The target is a precorrin methylase from Rhodobacterales, possibly a single domain of it, with this sequence: MEGGLPCGAMECHAMIIAGFGYRKNVQFESLQDVYQSLCDHHRLALQDFFGVATHVDKAQNPALQSLSKHLNLSIIAVPQSEIDLQNTQSHSPLSLQHYNTGSLSEAAALAAAGENSYLLGHRMVSKDGLATCALAKGEK

The starting design is a 63-residue minibinder: QFVDRFYDSLSSAERSRLRNYYRERGARALRFAYRLARFLMPGMSREESERAARRALERLARQ

Predicted starting complex, target first:
Amino acid sequence: MEGGLPCGAMECHAMIIAGFGYRKNVQFESLQDVYQSLCDHHRLALQDFFGVATHVDKAQNPALQSLSKHLNLSIIAVPQSEIDLQNTQSHSPLSLQHYNTGSLSEAAALAAAGENSYLLGHRMVSKDGLATCALAKGEK
Amino acid sequence: QFVDRFYDSLSSAERSRLRNYYRERGARALRFAYRLARFLMPGMSREESERAARRALERLARQ
Repeated sequence: MEGGLPCGAMECHAMIIAGFGYRKNVQFESLQDVYQSLCDHHRLALQDFFGVATHVDKAQNPALQSLSKHLNLSIIAVPQSEIDLQNTQSHSPLSLQHYNTGSLSEAAALAAAGENSYLLGHRMVSKDGLATCALAKGEK
Repeated sequence: QFVDRFYDSLSSAERSRLRNYYRERGARALRFAYRLARFLMPGMSREESERAARRALERLARQ
């Protein structure tokens, strides 16, 4: 709990990456919902983030593009070779089948956050089930 | 590839965040930038990516 100090009174380390996985028919509201749920859970603000991440094949999805513009955070398109290198907490059969990973959202976040990156808590799923988001941060 | 391509690929917001990170954490920010350059510049060798990232951070430090 960082309850005692305002963010501006501490050394800044604003390099959190929000990794996303989703079905092709995902809506902007699904992505925003799950992103905001993670921010609320971890007490994070927009300035704590560097960007959003997903698999390169998903990076042009219109909902994600809209979220990127809304948050003013760039999309980091992660190649499959980097997805393959990540150890995920979750183990989804669909992610394994389609992207060779236990969780696309976790793997994309970890890859984009850098070597020795780590997940912040557990991934979350949007209320409509169409989107998953995980947060990662560079080395401890 | 041009050594300035990584810097040129960054938005104003990304440059500001990366500058602040570099000022605070030096080597950690450089390692982060190396990886980001690999993602943004997939045709670069490792050495090229490292030079581009270092160049970008040097430019940001002067701003």

The site on the target combines a hydrophobic surface, including M15, F50, I76 and P79, with the small residues A111 to G114 and the acidic E82 and E139. The binder meets it with its second helix, which carries E14, R17, Y21 and E24, and its third, which carries F32, L36, F39 and several arginines.

Every structure and every change in binding here comes from a computer prediction of the interface, with no laboratory measurement behind it. Each variant is built on the best design so far, which we call the reference, and compared with it.

We begin with R25→Q in the binder's second helix, and the modelled interaction stays about the same. The arginine only brushes the target's E11 and C12, and the glutamine just grazes its M10. Nearby, binder E24 shifts from target C12 to H13, and binder F32 reaches target I17. The positive charge seems to contribute little in this setting, and the starting design remains the reference.

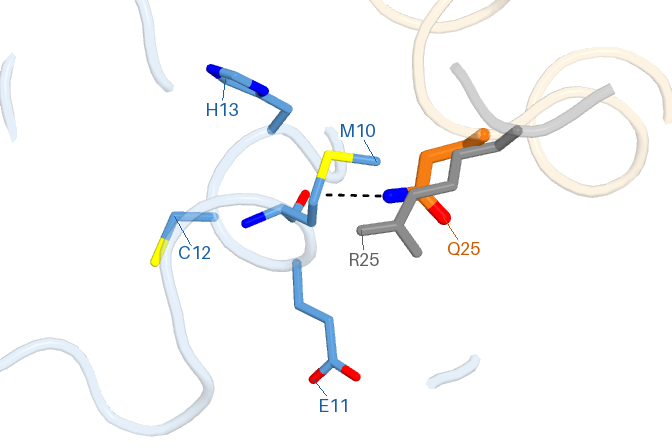
R25→Q near target M10, E11, C12 and H13, with the old side chain in gray, the new one in orange and the target's residues in blue. In every panel, a dashed line is a polar contact in that particular model; only those that persist from model to model count as bonds in the text.

Pairing E14→H with F39→H makes the predicted interaction weaker. In the reference, E14 lies against the target's F50 and hydrogen-bonds to its S74, while F39 rests on target I76, P79, E82, A111 and A112. The variant cannot be placed reliably, so we have no new contacts to read. A smaller, more polar ring may suit that mostly nonpolar patch poorly, but either swap could be responsible.

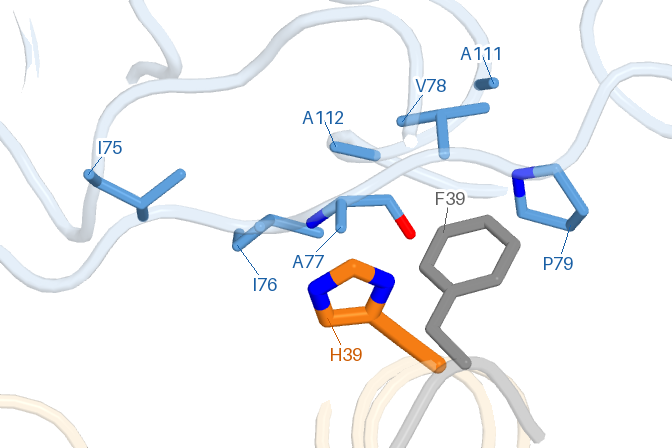
F39→H laid onto the earlier design's pose, beside target I75 to P79, A111 and A112.

With L40→M, in the third helix, the modelled interaction gets stronger. The leucine has no lasting contact with the target, whereas the methionine lightly touches its S74, and binder F32 picks up target I17. A longer, flexible hydrophobic side chain may let this helix settle more closely, though such modest contacts only partly explain the gain. This variant becomes the reference.

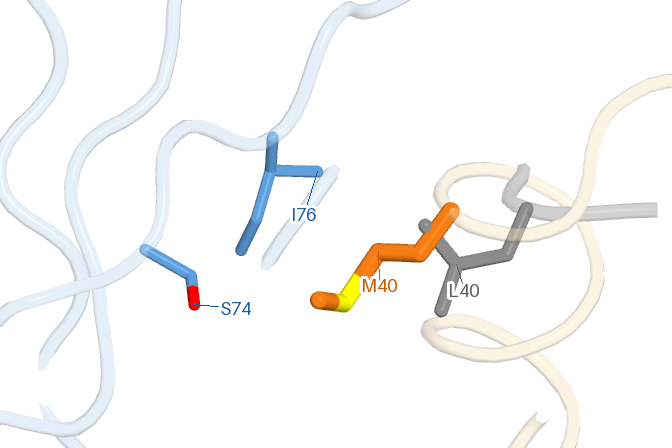
L40→M beside target S74 and I76.

Next door, F39→R makes the computed interaction much weaker. The phenylalanine covers the target's I76, P79, E82 and A112, and with arginine there is no trustworthy pose. One might expect arginine to pair with target E82, but the patch probably needs a flat, nonpolar face more than another charge.

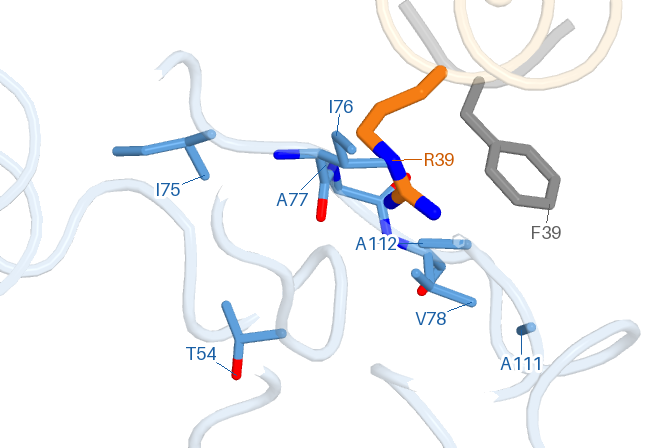
F39→R laid onto the earlier design's pose, near target T54, I75 to V78, A111 and A112.

One turn back along the helix, R35→Y weakens the predicted interaction sharply. R35 forms a salt bridge with the target's E82, hydrogen-bonds to the backbone of its A111 and lies against its G114. The tyrosine variant finds no dependable placement. A rigid, bulky ring is plausibly hard to fit so close to the target's main chain.

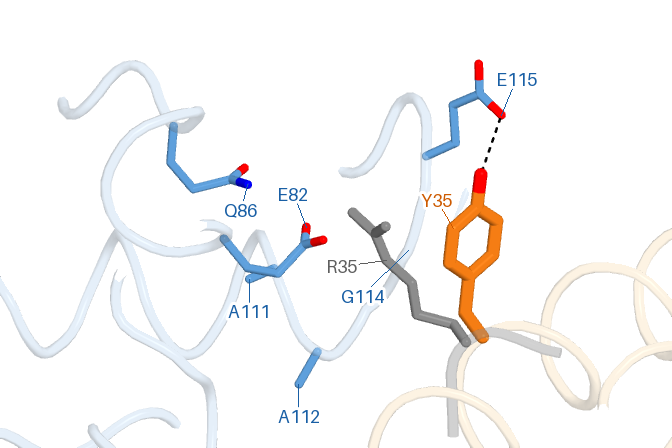
R35→Y among target E82, Q86, A111, A112, G114 and E115.

After R38→K, the modelled interaction is essentially unchanged. Lysine makes the same salt bridge to the target's E82 that arginine does, which suggests that either positive side chain serves. The reference keeps its arginine.

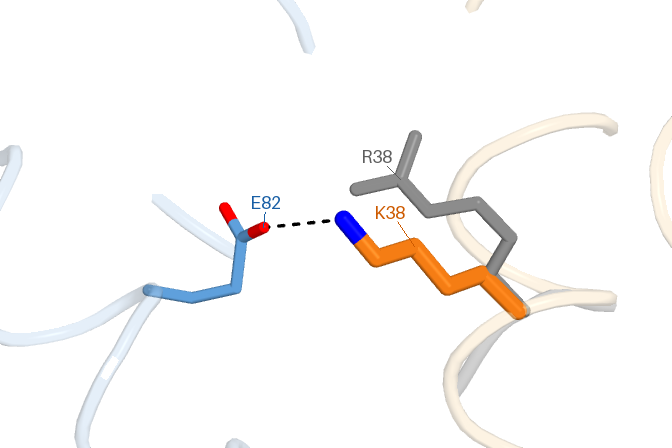
R38→K beside target E82.

Back on the second helix, L18→M gives a far weaker computed interaction. The leucine only skims the target's M15 and F50, yet with methionine the binder's position becomes uncertain. Those light contacts do not account for so large a loss. Perhaps leucine's branched shape helps hold the binder's own helices in register.

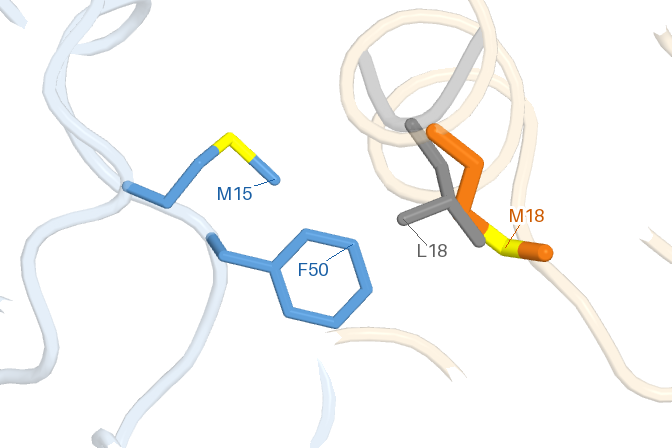
L18→M laid onto the earlier design's pose, near target M15 and F50.

The swap Y21→W also leaves the predicted interaction much weaker. Tyrosine sits against the target's M15, a common kind of pairing between an aromatic ring and a sulfur-bearing side chain. Tryptophan is aromatic too, but yields no reliable complex. Its larger ring system may simply not fit.

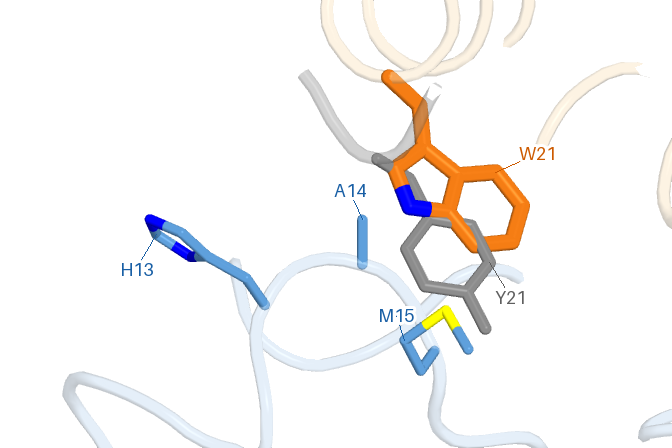
Y21→W beside target H13, A14 and M15.

When we make F32→R, the modelled interaction weakens greatly. F32 sits in the middle of the binding face, against the target's M15, I17, F50 and A113, and the variant has no settled pose. The likely reason is that arginine brings a charge among nonpolar groups that cannot compensate for its lost water.

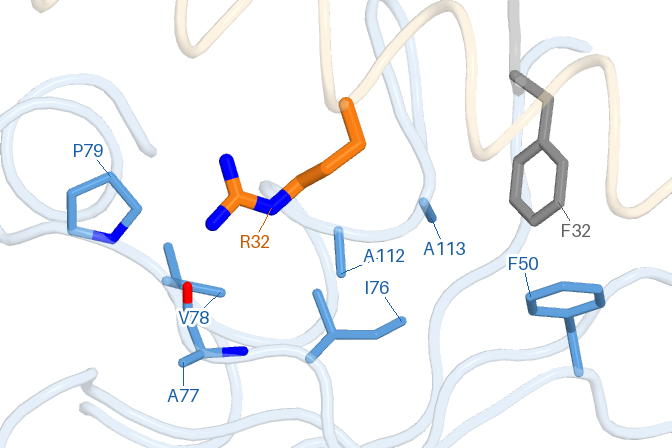
F32→R laid onto the earlier design's pose, with target F50, I76 to P79, A112 and A113.

Combining F32→L with F39→Y makes the predicted interaction far weaker. Both swaps look conservative, but they disturb the patch around target M15 and F50 and the one around target I76 and P79 together, and the binder is no longer placed with confidence. Leucine could underfill the first, or tyrosine's hydroxyl could crowd the second. This pair cannot tell us which.

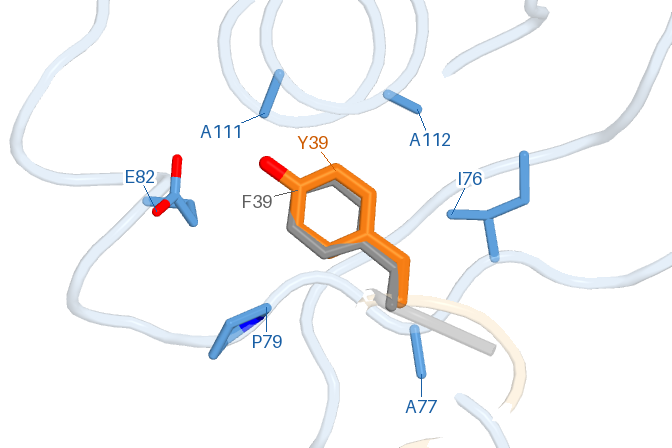
F39→Y among target I76, A77, P79, E82, A111 and A112.

F32→R together with M40→F again gives a much weaker computed interaction. The reference has F32 in its hydrophobic cluster and M40 just reaching the target's S74, while the variant offers no credible pose. Since F32→R alone causes a large loss, we learn only that phenylalanine at 40 does not rescue it.

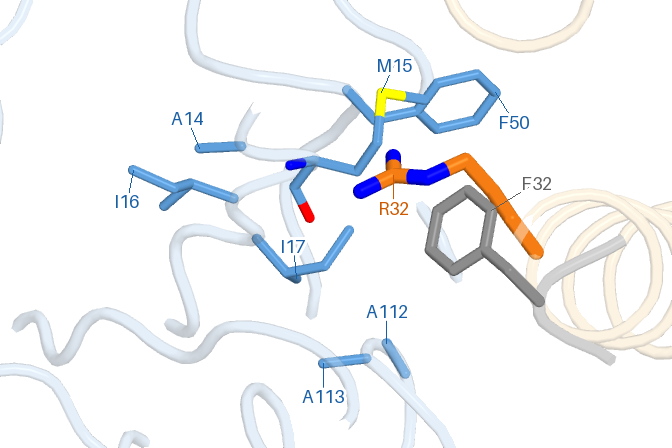
F32→R laid onto the earlier design's pose, with target A14 to I17, F50, A112 and A113.

With R31→T, the modelled interaction gets weaker. Arginine forms a salt bridge with the target's E139, and the short, neutral threonine makes no consistent contact with the target at all. Losing that charge pair is the natural explanation.

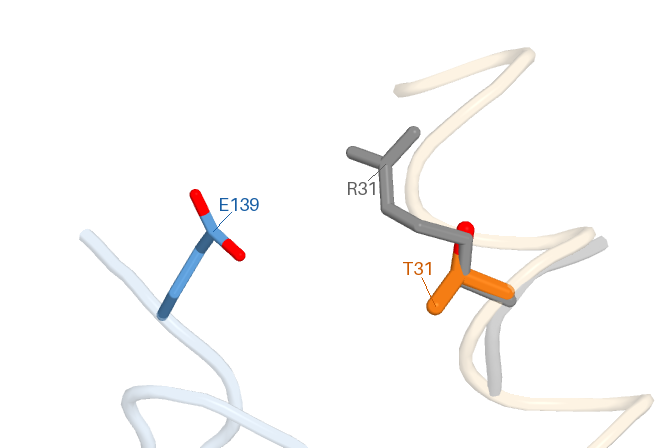
R31→T near target E139.

Shortening a side chain with E24→D makes the predicted interaction much weaker. The glutamate rests against the target's H13, and the aspartate variant cannot be positioned with any certainty. The charge is the same, so reach may matter, or aspartate's poorer fit in a helix. The contact alone hardly explains the size of the effect.

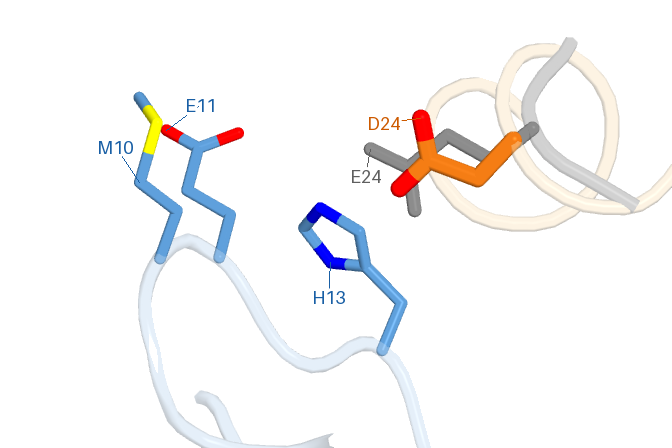
E24→D near target M10, E11 and H13.

For L18→N, the computed interaction is far weaker. Leucine's light touch on the target's M15 and F50 gives way to an unresolved pose. Both a polar replacement and the hydrophobic methionine fare badly here, which suggests that leucine's particular shape matters, possibly within the binder itself.

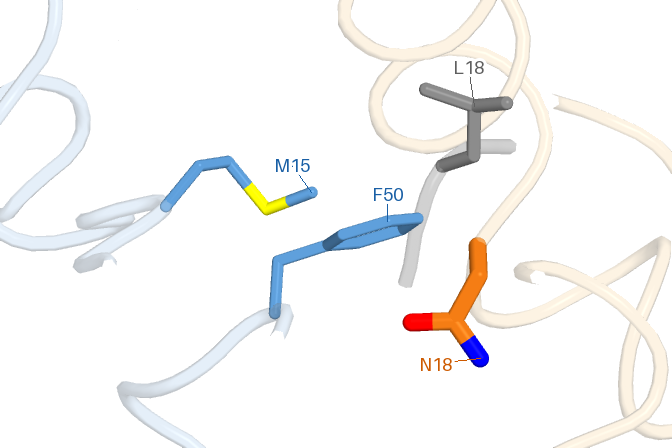
L18→N laid onto the earlier design's pose, near target M15 and F50.

With R35→N, the modelled interaction gets much stronger. Asparagine gives up the salt bridge to the target's E82, but hydrogen-bonds to the backbone of A112 as well as A111, and stays against G114. Elsewhere, binder L18 closes onto target M15, binder R25 bonds to the backbone of target E139, and binder R28 forms a salt bridge with that residue, although binder F32 loses target I17. A compact amide appears to fit this stretch of main chain better than a long arginine or a bulky tyrosine. This is our new reference.

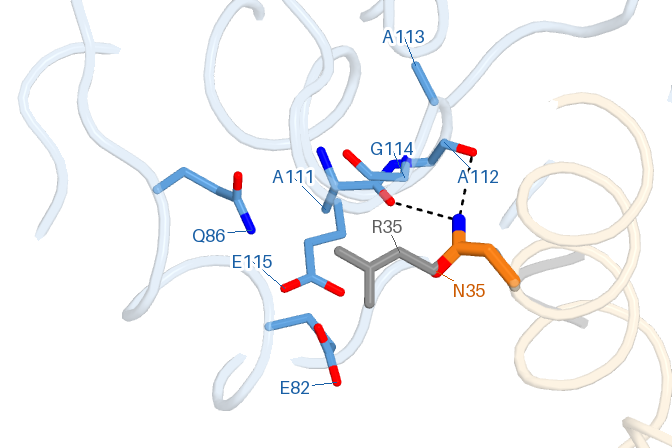
R35→N among target E82, Q86 and A111 to E115.

On the second helix, N20→D leaves the predicted interaction about where it is. Asparagine lies against the target's H13, and aspartate keeps no regular contact. That touch seems dispensable, and the reference stays as it is.

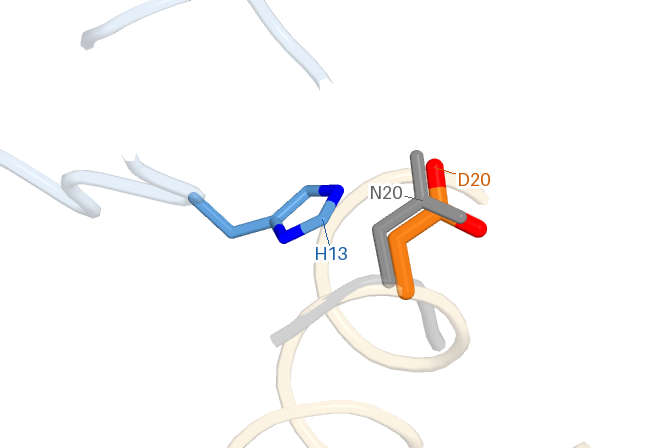
N20→D near target H13.

Reversing two charges, with E14→R and E24→R, makes the computed interaction much weaker. In the reference, E14 lies on the target's F50 and hydrogen-bonds to both the side chain and backbone of its S74, while E24 grazes target C12 and H13. The variant has no convincing pose. Extra positive charge on an arginine-rich binder may be unwelcome, but we cannot separate the two swaps.

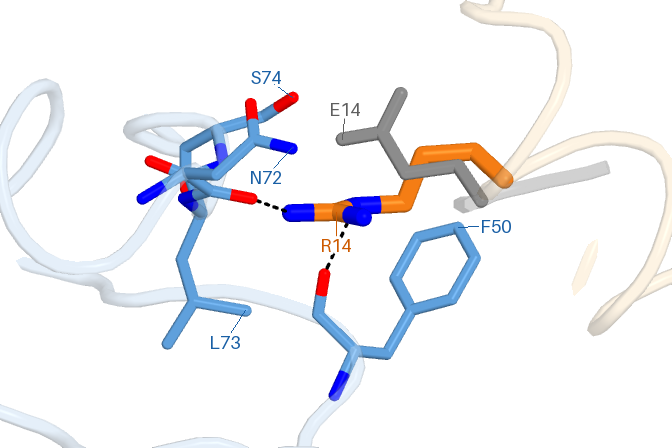
E14→R near target F50, N72, L73 and S74.

With E14→M and L36→V together, the modelled interaction gets stronger. Methionine drops the hydrogen bonds to the target's S74 and lies against its F50 and L73. The smaller valine keeps target F50 but lets go of I76. Binder R17 gains a hydrogen bond to the backbone of target L46, while binder R25 loses its bonds to the backbone of target E139 and K140, and binder R28 loses its salt bridge to E139. A more nonpolar fit around target F50 may outweigh those losses, though neither swap can take the credit alone. Both are carried into the reference.

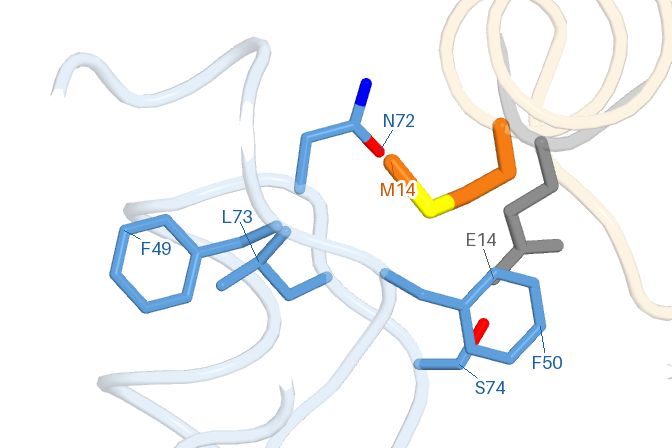
E14→M beside target F49, F50, N72, L73 and S74.

The pair E24→N and N35→D weakens the predicted interaction by a wide margin. Beforehand, E24 rests on the target's C12 and N35 bonds to the backbone of its A111 and A112. Afterwards the binder has no reliable position. Aspartate lacks the amide group that can donate hydrogen bonds to backbone carbonyls, but shortening residue 24 has already proved costly alone, so either swap could explain this. The reference stands.

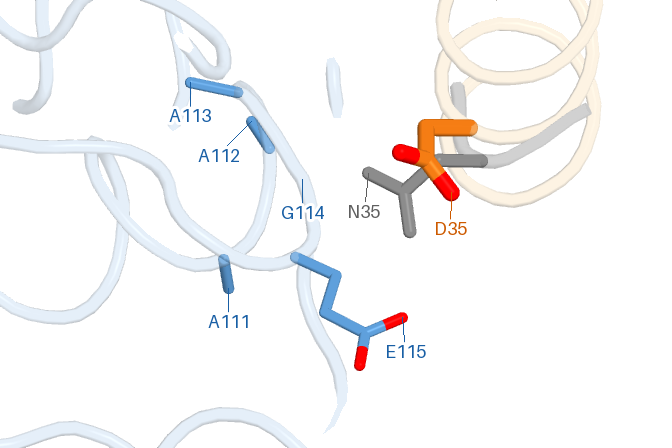
N35→D laid onto the earlier design's pose, beside target A111 to E115.

The best design overall therefore carries L40→M, R35→N, E14→M and L36→V. Its interface is predicted with confidence, and its modelled interaction is much stronger than the starting design's. Its sequence is: QFVDRFYDSLSSAMRSRLRNYYRERGARALRFAYNVARFMMPGMSREESERAARRALERLARQ

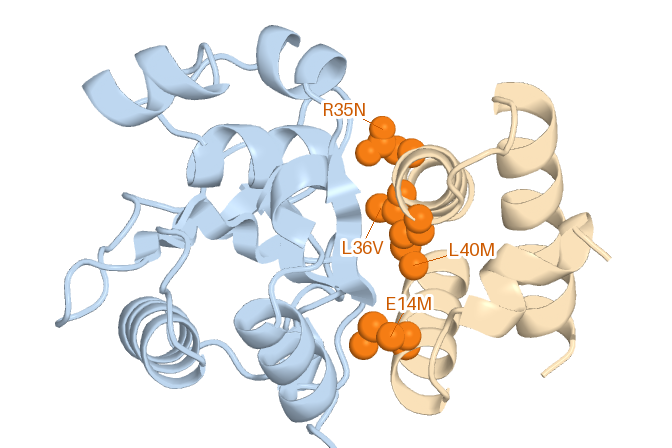
The whole final complex, with the target in pale blue, the binder in pale orange and the side chains that differ from the start as orange spheres.

So what does this target want from a binder? The predictions favor a hydrophobic center, with binder F32 against target M15, I17 and F50, binder F39 against target I76, P79 and A112, and binder Y21 on target M15. Around target F50, they favor nonpolar side chains: methionine at binder position 40, and methionine at 14 with valine at 36, supported only as a pair. At binder position 35 they favor a small, neutral amide that bonds to the backbone of target A111 and A112, the swap with the largest computed gain.

At the rim, they favor a long positive side chain at binder position 31 for target E139, and accept arginine or lysine at 38 for target E82. Binder L18 and E24 are best kept despite their modest contacts, while positions 20 and 25 tolerate the swaps tried. What the predictions advise against is arginine in place of either interface phenylalanine, a larger ring at 21, a bulky ring at 35, and a shorter side chain at 24.